Biochemist: Which surface of the target, a heme-binding protein from Eurotiales, does this 68-residue minibinder cover?

Structural biologist: A helix near the target's C-terminus, with the neighboring strand, loops and helices. The binder meets it through its third and fourth helices and the loop between them. All structures and binding effects here are computed estimates, not measurements.

Biochemist: The target sequence is MEQIPPNPAPNQIPHRNLFEFPYGEPIILDEAKALITAAERAAYARGLRMCLTVMDSGGNLVAFQRMDGALLISISASHEKARTAVLMKATSKAPENIVTAGGLGLTYLSAGVIAVRGGIPLVRDGKIIGSFAASGGTLEDDEHISWVGASTLRTL

The starting binder is MSEDAKRKKKLLEEYGKKLTPEIKEKFAKKGLDIDEAIKNAIYYAEIGLNDEESVKTYLKGLDEDISN

Co-folded model of the target and the binder:
Amino acid sequence: MEQIPPNPAPNQIPHRNLFEFPYGEPIILDEAKALITAAERAAYARGLRMCLTVMDSGGNLVAFQRMDGALLISISASHEKARTAVLMKATSKAPENIVTAGGLGLTYLSAGVIAVRGGIPLVRDGKIIGSFAASGGTLEDDEHISWVGASTLRTL
Amino acid sequence: MSEDAKRKKKLLEEYGKKLTPEIKEKFAKKGLDIDEAIKNAIYYAEIGLNDEESVKTYLKGLDEDISN
């Protein structure tokens, strides 16, 4: 079956380590602001104008920032990427890979998932405490900025 | 450790070996602790929350960030 993606995907039988990867106490506001600040700085240096979203471990909004000039579609896109990352316990690239592979992967869109990279689950002490998402550039831009933001958690 | 995790860690560790004090200072001036960022990426590789193409894209982007 050449259509099966190489990365973990929800439609390939649950990756059982996800069952043991619990949701934890949510990220707090000061931490969320720090992630957004790091990502905004990186985005600005690249000439990007993005929307940046942090959600808690329940998929609820903690902090959001729209850079001046960002595309308005990036508002909902960043929210949906962040929500997807919490709900799926995976980056929002995982459903993108499933949809790109075709076949039954397209049914994933009906589950309220955005299948576009740029959302990253935030993990601390082996638990998902929230998510960080970036939207507004190319797919590679969004992916890069999302990792810059997410990696800042480790420094806090 | 899966073979996928091993490949990702190898890419990240090899990138880490290229970080001179001068390069680390360039990242620090842009607000990024690159040593911690690489440790973060390795951790995500170990728990299976990144993929190899994302690792390559991330490392390429890091090089771009300090080239300006």

What happens to affinity with Asn40→Tyr in the binder?

Structural biologist: Predicted affinity falls sharply. Asn40, in the third helix, rests against the target's Ser151 and Arg154. Tyrosine keeps both, reaches Ala150 and Leu153, and hydrogen-bonds to Val123's backbone, while the binder's Ile47 loses Val123. These contacts don't explain so large a drop.

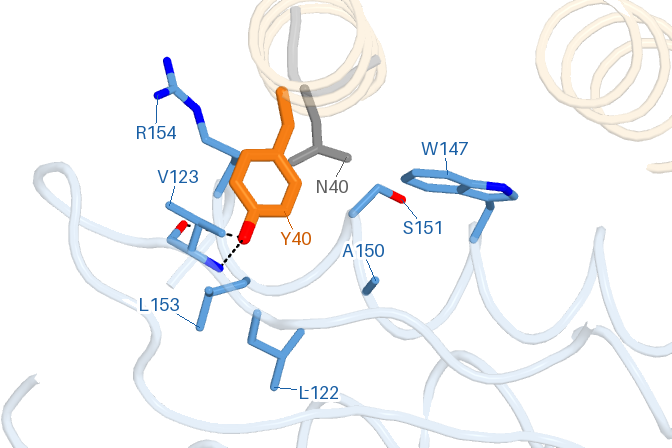
Asn40→Tyr near the target's Val123, Ser151 and Arg154, with the old side chain gray, the new one orange and target residues blue. The close-ups each come from a single predicted structure, whose polar contacts are dashed; the description keeps to bonds found in a majority of the models.

Biochemist: Is Ile47→Leu/Leu49→Glu likely to gain or lose affinity?

Structural biologist: Likely to gain, so this becomes the running best. Position 47, ending the third helix, keeps the target's Phe21 and trades Val123 for Asn17 and Leu18. In the loop, Leu49 touched Phe21; glutamate instead forms a salt bridge with the target's Arg16 and a hydrogen bond to Thr91's backbone. Those polar partners plausibly suit an acid, though either substitution could be responsible.

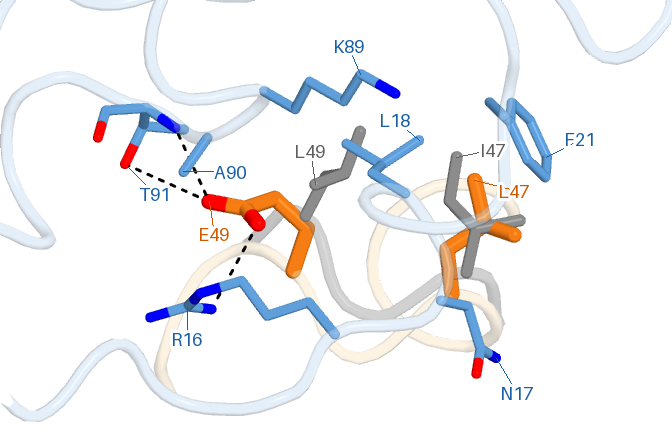
Ile47→Leu/Leu49→Glu beside the target's Arg16, Leu18, Phe21 and Thr91.

Biochemist: Is Leu32→Tyr/Lys39→Glu/Glu46→Gln/Glu53→Met stronger or weaker than the running best?

Structural biologist: Much weaker, by prediction, with no reliable placement on the target. The binder's Leu32 and Lys39 only grazed the target, and Glu46 bonded to it through the backbone. Methionine cannot keep Glu53's salt bridge to the target's Lys93, which may contribute.

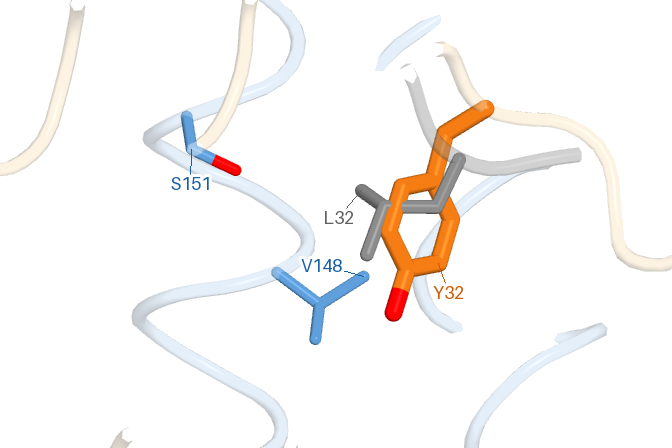
Leu32→Tyr near the target's Val148 and Ser151.

Biochemist: Does Glu49→Asn/Gly61→Asp weaken or strengthen binding?

Structural biologist: It is predicted to weaken it greatly, leaving no trustworthy pose. Asparagine lacks the charge that paired with the target's Arg16. Gly61, in the fourth helix, bonded through its backbone to the target's Arg46, and a side chain might crowd that approach.

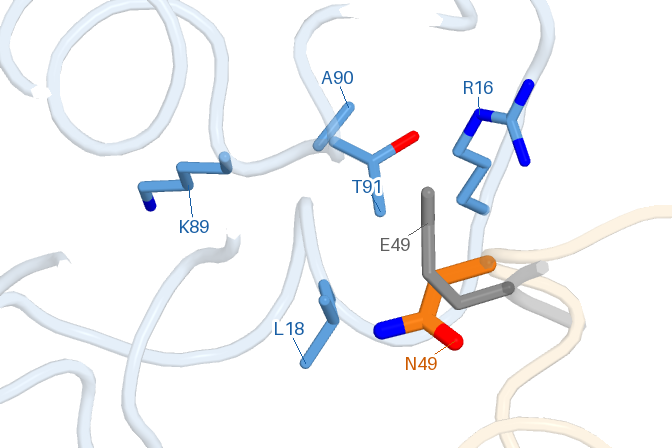
Glu49→Asn laid onto the earlier pose, near the target's Arg16 and Thr91.

Biochemist: Does Leu62→Lys/Asp65→Ile give the target a stronger partner?

Structural biologist: No, a far weaker one is expected, and its position is uncertain. Both fourth-helix residues lay against the target's His144, and Asp65 also hydrogen-bonded to it and paired with Arg46. Isoleucine can make neither polar bond, and lysine brings positive charge toward that arginine.

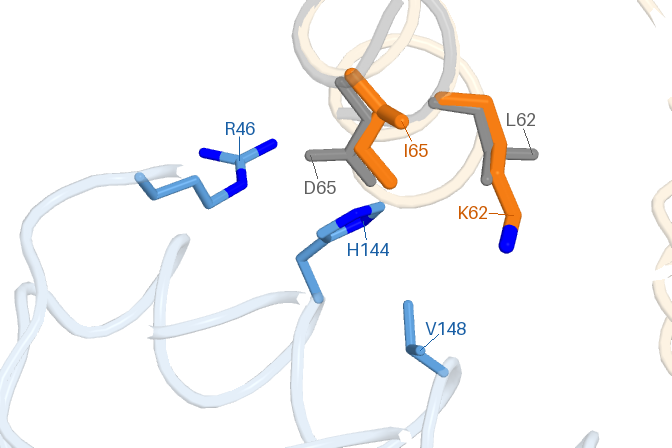
Leu62→Lys/Asp65→Ile laid onto the earlier pose, by the target's Arg46 and His144.

Biochemist: What does Thr57→Leu do to binding?

Structural biologist: Nothing, to judge by the prediction, so Thr57 stays. This fourth-helix residue touches the target's Glu140; leucine adds Glu143, while the binder's Asp51 packs less against the target's Lys93. A hydrocarbon side chain presumably gains little beside acids.

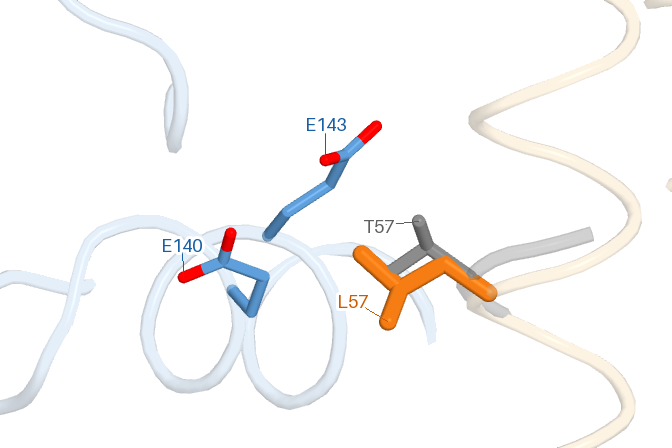
Thr57→Leu beside the target's Glu140 and Glu143.

Biochemist: How does affinity respond to Asn40→Gln/Leu47→Lys/Glu49→Val/Asp65→Val?

Structural biologist: Computed affinity drops steeply, and no convincing complex emerges. The valines remove the acids that paired with the target's Arg16 and Arg46, while lysine puts a charge by its Leu18 and Phe21. Any of these, or the longer amide at 40, could matter.

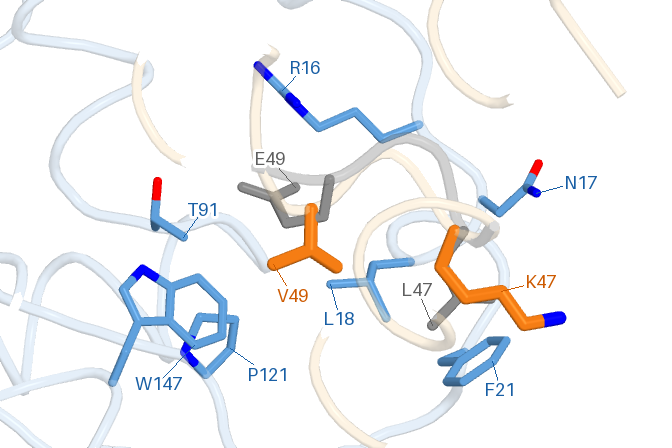
Leu47→Lys/Glu49→Val laid onto the earlier pose, near the target's Arg16, Leu18 and Phe21.

Biochemist: Would Asn40→His/Ser54→Arg/Tyr58→Pro/Leu62→Val gain or lose affinity?

Structural biologist: It would likely lose a great deal, and its docking is unresolved. Proline removes the ring that lay on the target's His144 and Trp147 and may break the fourth helix. Arginine replaces a small serine that hydrogen-bonded to the target's Lys93 and Glu143.

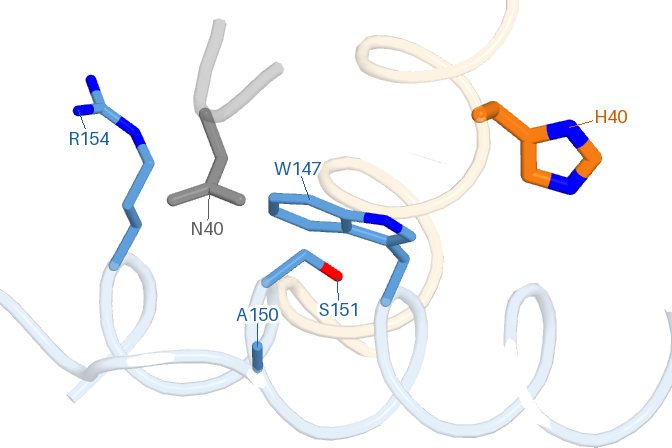
Asn40→His laid onto the earlier pose, near the target's Ser151 and Arg154.

Biochemist: Stronger or weaker with Leu32→Val/Glu36→Asp?

Structural biologist: Far weaker, as modelled. Glu36, in the third helix, formed a salt bridge with the target's Arg154 and touched Thr155; aspartate only brushes Arg154 and Ser151. Loop position 32 is marginal either way. Shorter reach may matter, but new contacts also appear nearby, so the cause is unclear.

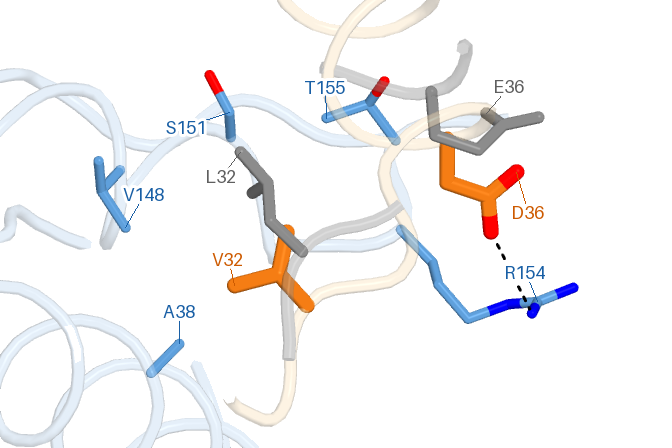
Leu32→Val/Glu36→Asp with the target's Ala38, Ser151, Arg154 and Thr155.

Biochemist: Does Asp51→Gln/Gly61→Tyr loosen or tighten binding?

Structural biologist: The prediction is much looser binding, without a dependable pose. The loop's Asp51 paired with the target's Lys93 and hydrogen-bonded to Asn97. Glutamine gives up the charge, and tyrosine adds bulk where glycine approached the target's Arg46.

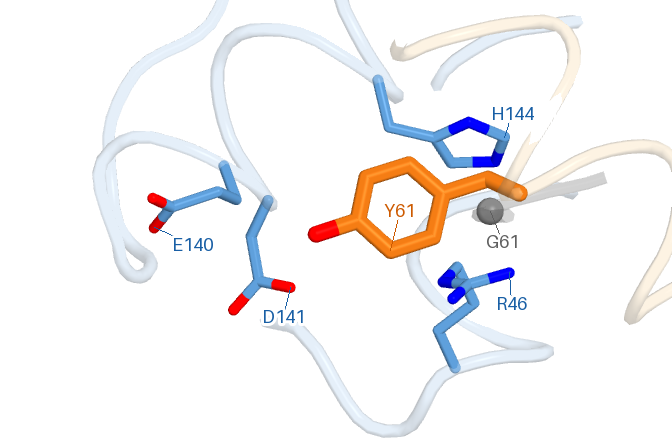
Gly61→Tyr near the target's Arg46, Glu140 and His144.

Biochemist: Is Lys8→Ala a stronger partner for the target?

Structural biologist: Yes, a stronger one is predicted, and it becomes the running best. Neither residue at this first-helix position steadily touches the target, so the effect is presumably indirect. The binder's Ala37 now meets the target's Ser151, and Asn40 bonds to the backbone of Ser151 and Leu153. Meanwhile the binder's Glu36 loses its salt bridge, which therefore seems dispensable.

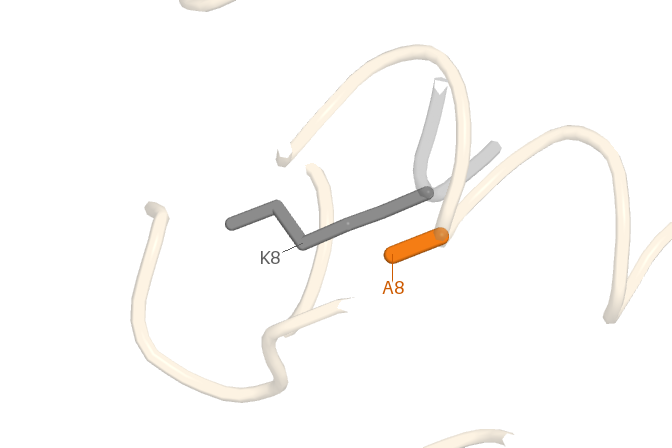
Lys8→Ala, with no target residue close enough to draw.

Biochemist: Briefly, what follows from Ile23→Glu/Leu47→Ile/Glu49→Leu/Lys60→Asn?

Structural biologist: A large predicted decline. Positions 23 and 60 make no lasting target contact, and Ile47 adds the target's Val123 to Phe21. Leucine at 49 keeps the target's Ala90 but loses Leu18 and the Thr91 bond. The binder shifts, and its Asn40 loses the backbone bonds.

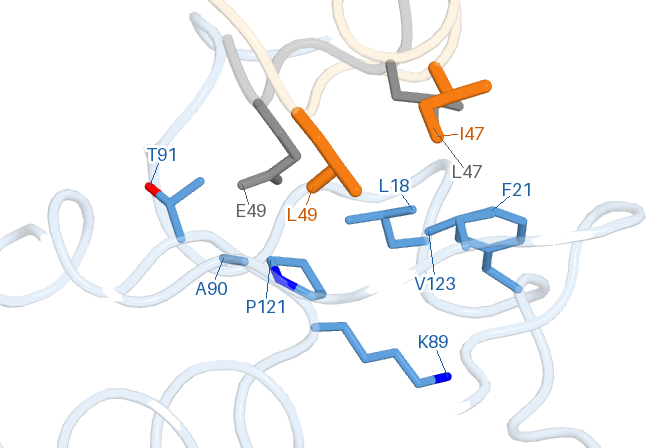
Leu47→Ile/Glu49→Leu near the target's Phe21, Ala90, Thr91 and Val123.

Biochemist: What becomes of affinity with Leu32→Phe/Glu46→Lys/Leu47→Glu/Gly61→Thr?

Structural biologist: It is computed to fall heavily, with no credible placement. Lysine could repel the target's Arg16, which Glu46 skimmed; glutamate puts a charge against the target's Phe21; and threonine could crowd its Arg46. Their shares can't be separated.

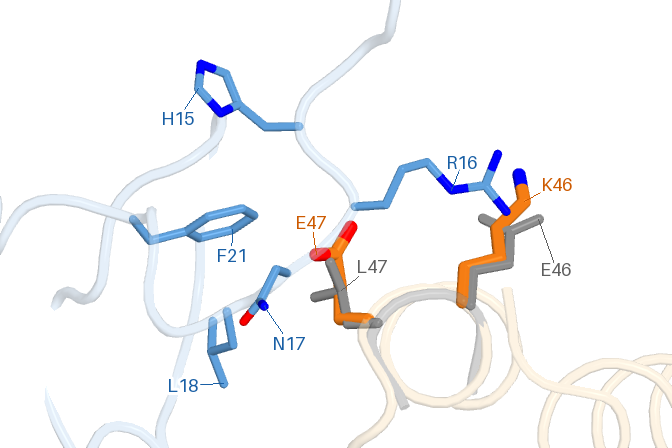
Glu46→Lys/Leu47→Glu laid onto the earlier pose, near the target's Arg16 and Phe21.

Biochemist: Is a gain or loss likely for Lys30→Glu/Glu46→Ile/Asn50→Leu/Leu62→Ala?

Structural biologist: A large loss is likely. The binder moves, and none of the new residues holds a steady target contact. Positions 30 and 46 were peripheral, but Asn50 lay on the target's Trp147 and Leu62 on His144, so losing those supports may be the cost.

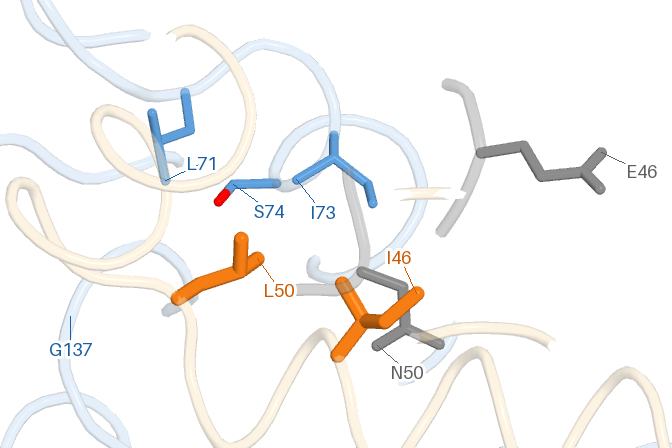
Glu46→Ile/Asn50→Leu, with the old binder laid onto the new pose, near the target's Leu71, Ile73 and Ser74.

Biochemist: Is Glu49→Leu alone stronger or weaker than the running best?

Structural biologist: Much weaker, the prediction says. Leucine turns to the target's Phe21 and Pro121, abandoning Leu18, Ala90 and the Thr91 backbone bond, and the binder's Asn40 again loses its backbone bonds. This isolates position 49 and suggests that glutamate's polar anchoring is worth more than hydrophobic packing.

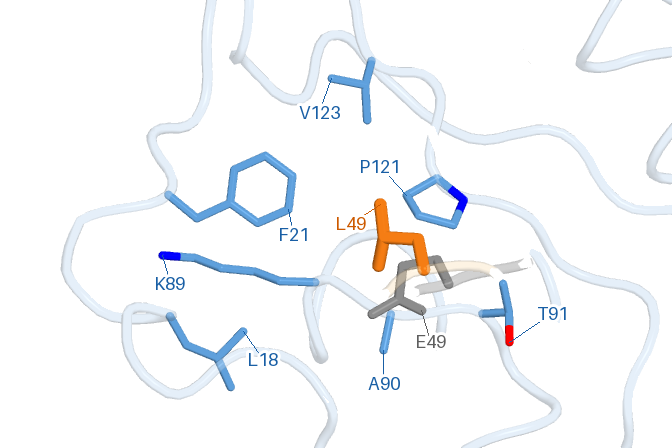
Glu49→Leu among the target's Leu18, Phe21, Thr91 and Pro121.

Biochemist: Does Glu49→Leu/Asn50→Ile make the binder weaker or stronger?

Structural biologist: Weaker, as computed, though less severely than Glu49→Leu alone. Leu49 makes the same contacts, and isoleucine keeps asparagine's place on the target's Trp147. A nonpolar side chain may suit that ring and offset some damage, although the pose also shifts.

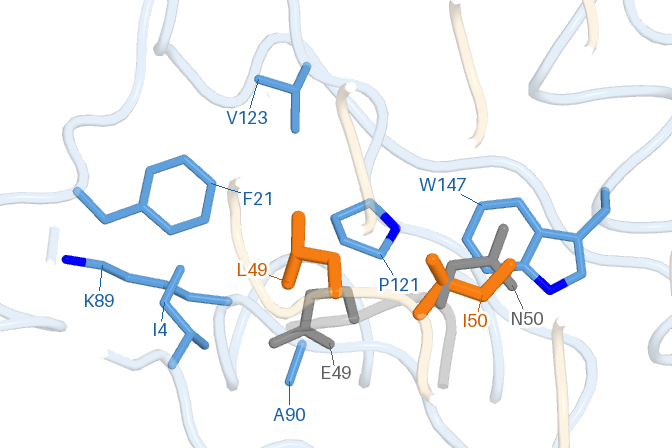
Glu49→Leu/Asn50→Ile near the target's Phe21, Pro121 and Trp147.

Biochemist: Does the target get a stronger partner in Ala41→Met/Leu47→Gln/Asn50→Ile/Thr57→Leu?

Structural biologist: Yes, by prediction, and it becomes the running best. Ala41, in the third helix, had no stable target contact; methionine reaches the target's Trp147 and Ser151. Ile50 also lies on Trp147, Gln47 adds Leu18 to Phe21, and position 57 leaves Glu140. Covering the tryptophan is a plausible reason, but no substitution can take sole credit. The gain comes despite the binder's Asp51 losing its salt bridge.

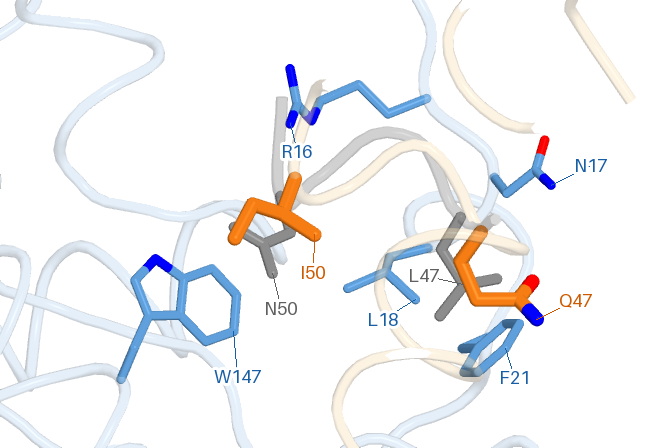
Leu47→Gln/Asn50→Ile beside the target's Leu18, Phe21 and Trp147.

Biochemist: In short, what is the effect of Glu49→Ile/Ile50→Asp/Gly61→Leu/Asp65→Ile?

Structural biologist: A steep predicted decline, with no settled pose. The isoleucines forfeit salt bridges to the target's Arg16 and Arg46, aspartate sets a charge against its Trp147, and leucine fills the space left by glycine.

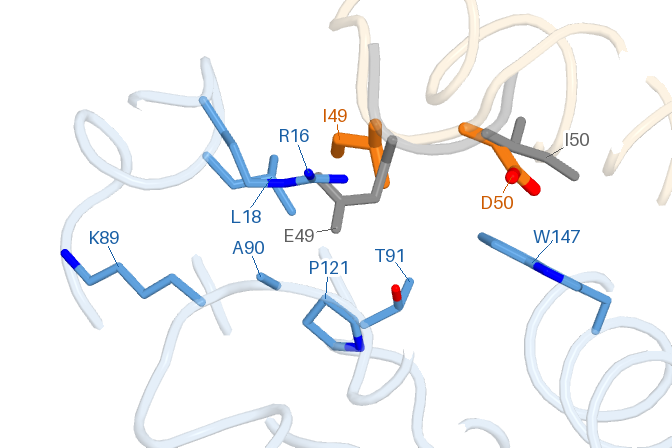
Glu49→Ile/Ile50→Asp laid onto the earlier pose, near the target's Arg16, Thr91 and Trp147.

Biochemist: Where does affinity go with Asn40→Phe/Ile50→Trp?

Structural biologist: Far down, in the prediction, and the binding mode is uncertain. Phenylalanine cannot make Asn40's hydrogen bonds to the target's Ser151, Leu153 and Thr155, and tryptophan may be too bulky beside its Trp147.

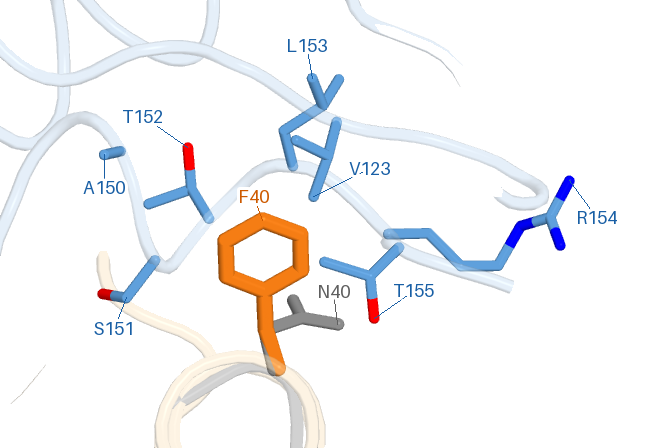
Asn40→Phe laid onto the earlier pose, near the target's Ser151, Leu153 and Thr155.

Biochemist: Which design is best overall?

Structural biologist: The one carrying Lys8→Ala/Ala41→Met/Ile47→Gln/Leu49→Glu/Asn50→Ile/Thr57→Leu relative to the start. It is predicted to bind far better, with a confidently modelled interface.

Its sequence is MSEDAKRAKKLLEEYGKKLTPEIKEKFAKKGLDIDEAIKNMIYYAEQGEIDEESVKLYLKGLDEDISN

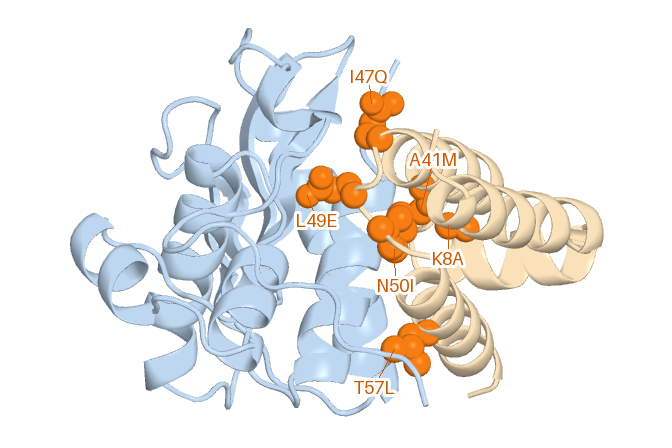
The whole final complex, target pale blue and binder pale orange, with side chains that differ from the start as orange spheres.

Biochemist: What does this target want from a binder?

Structural biologist: The predictions favor a nonpolar center with polar anchors around it. The binder's Met41, Tyr44, Ile50 and Tyr58 cover the target's Trp147. Its Tyr43 and an uncharged residue at 47 meet the target's Phe21, and its Leu62 rests on His144.

At the edges, they favor glutamate at binder position 49 for the target's Arg16 and Thr91, and asparagine at 40 for the backbone around Ser151. The binder's Gly61, Glu64 and Asp65 engage the target's Arg46, and its Ser54 bonds to Lys93. Away from the interface, alanine is favored over lysine at binder position 8.

The clearest things to avoid are tyrosine at 40 and leucine at 49, each unfavorable alone. Charges at 47 or 50, side chains at 61 and nonpolar residues at 65 also fare badly in the predictions, but only alongside other substitutions, so those warnings are less certain.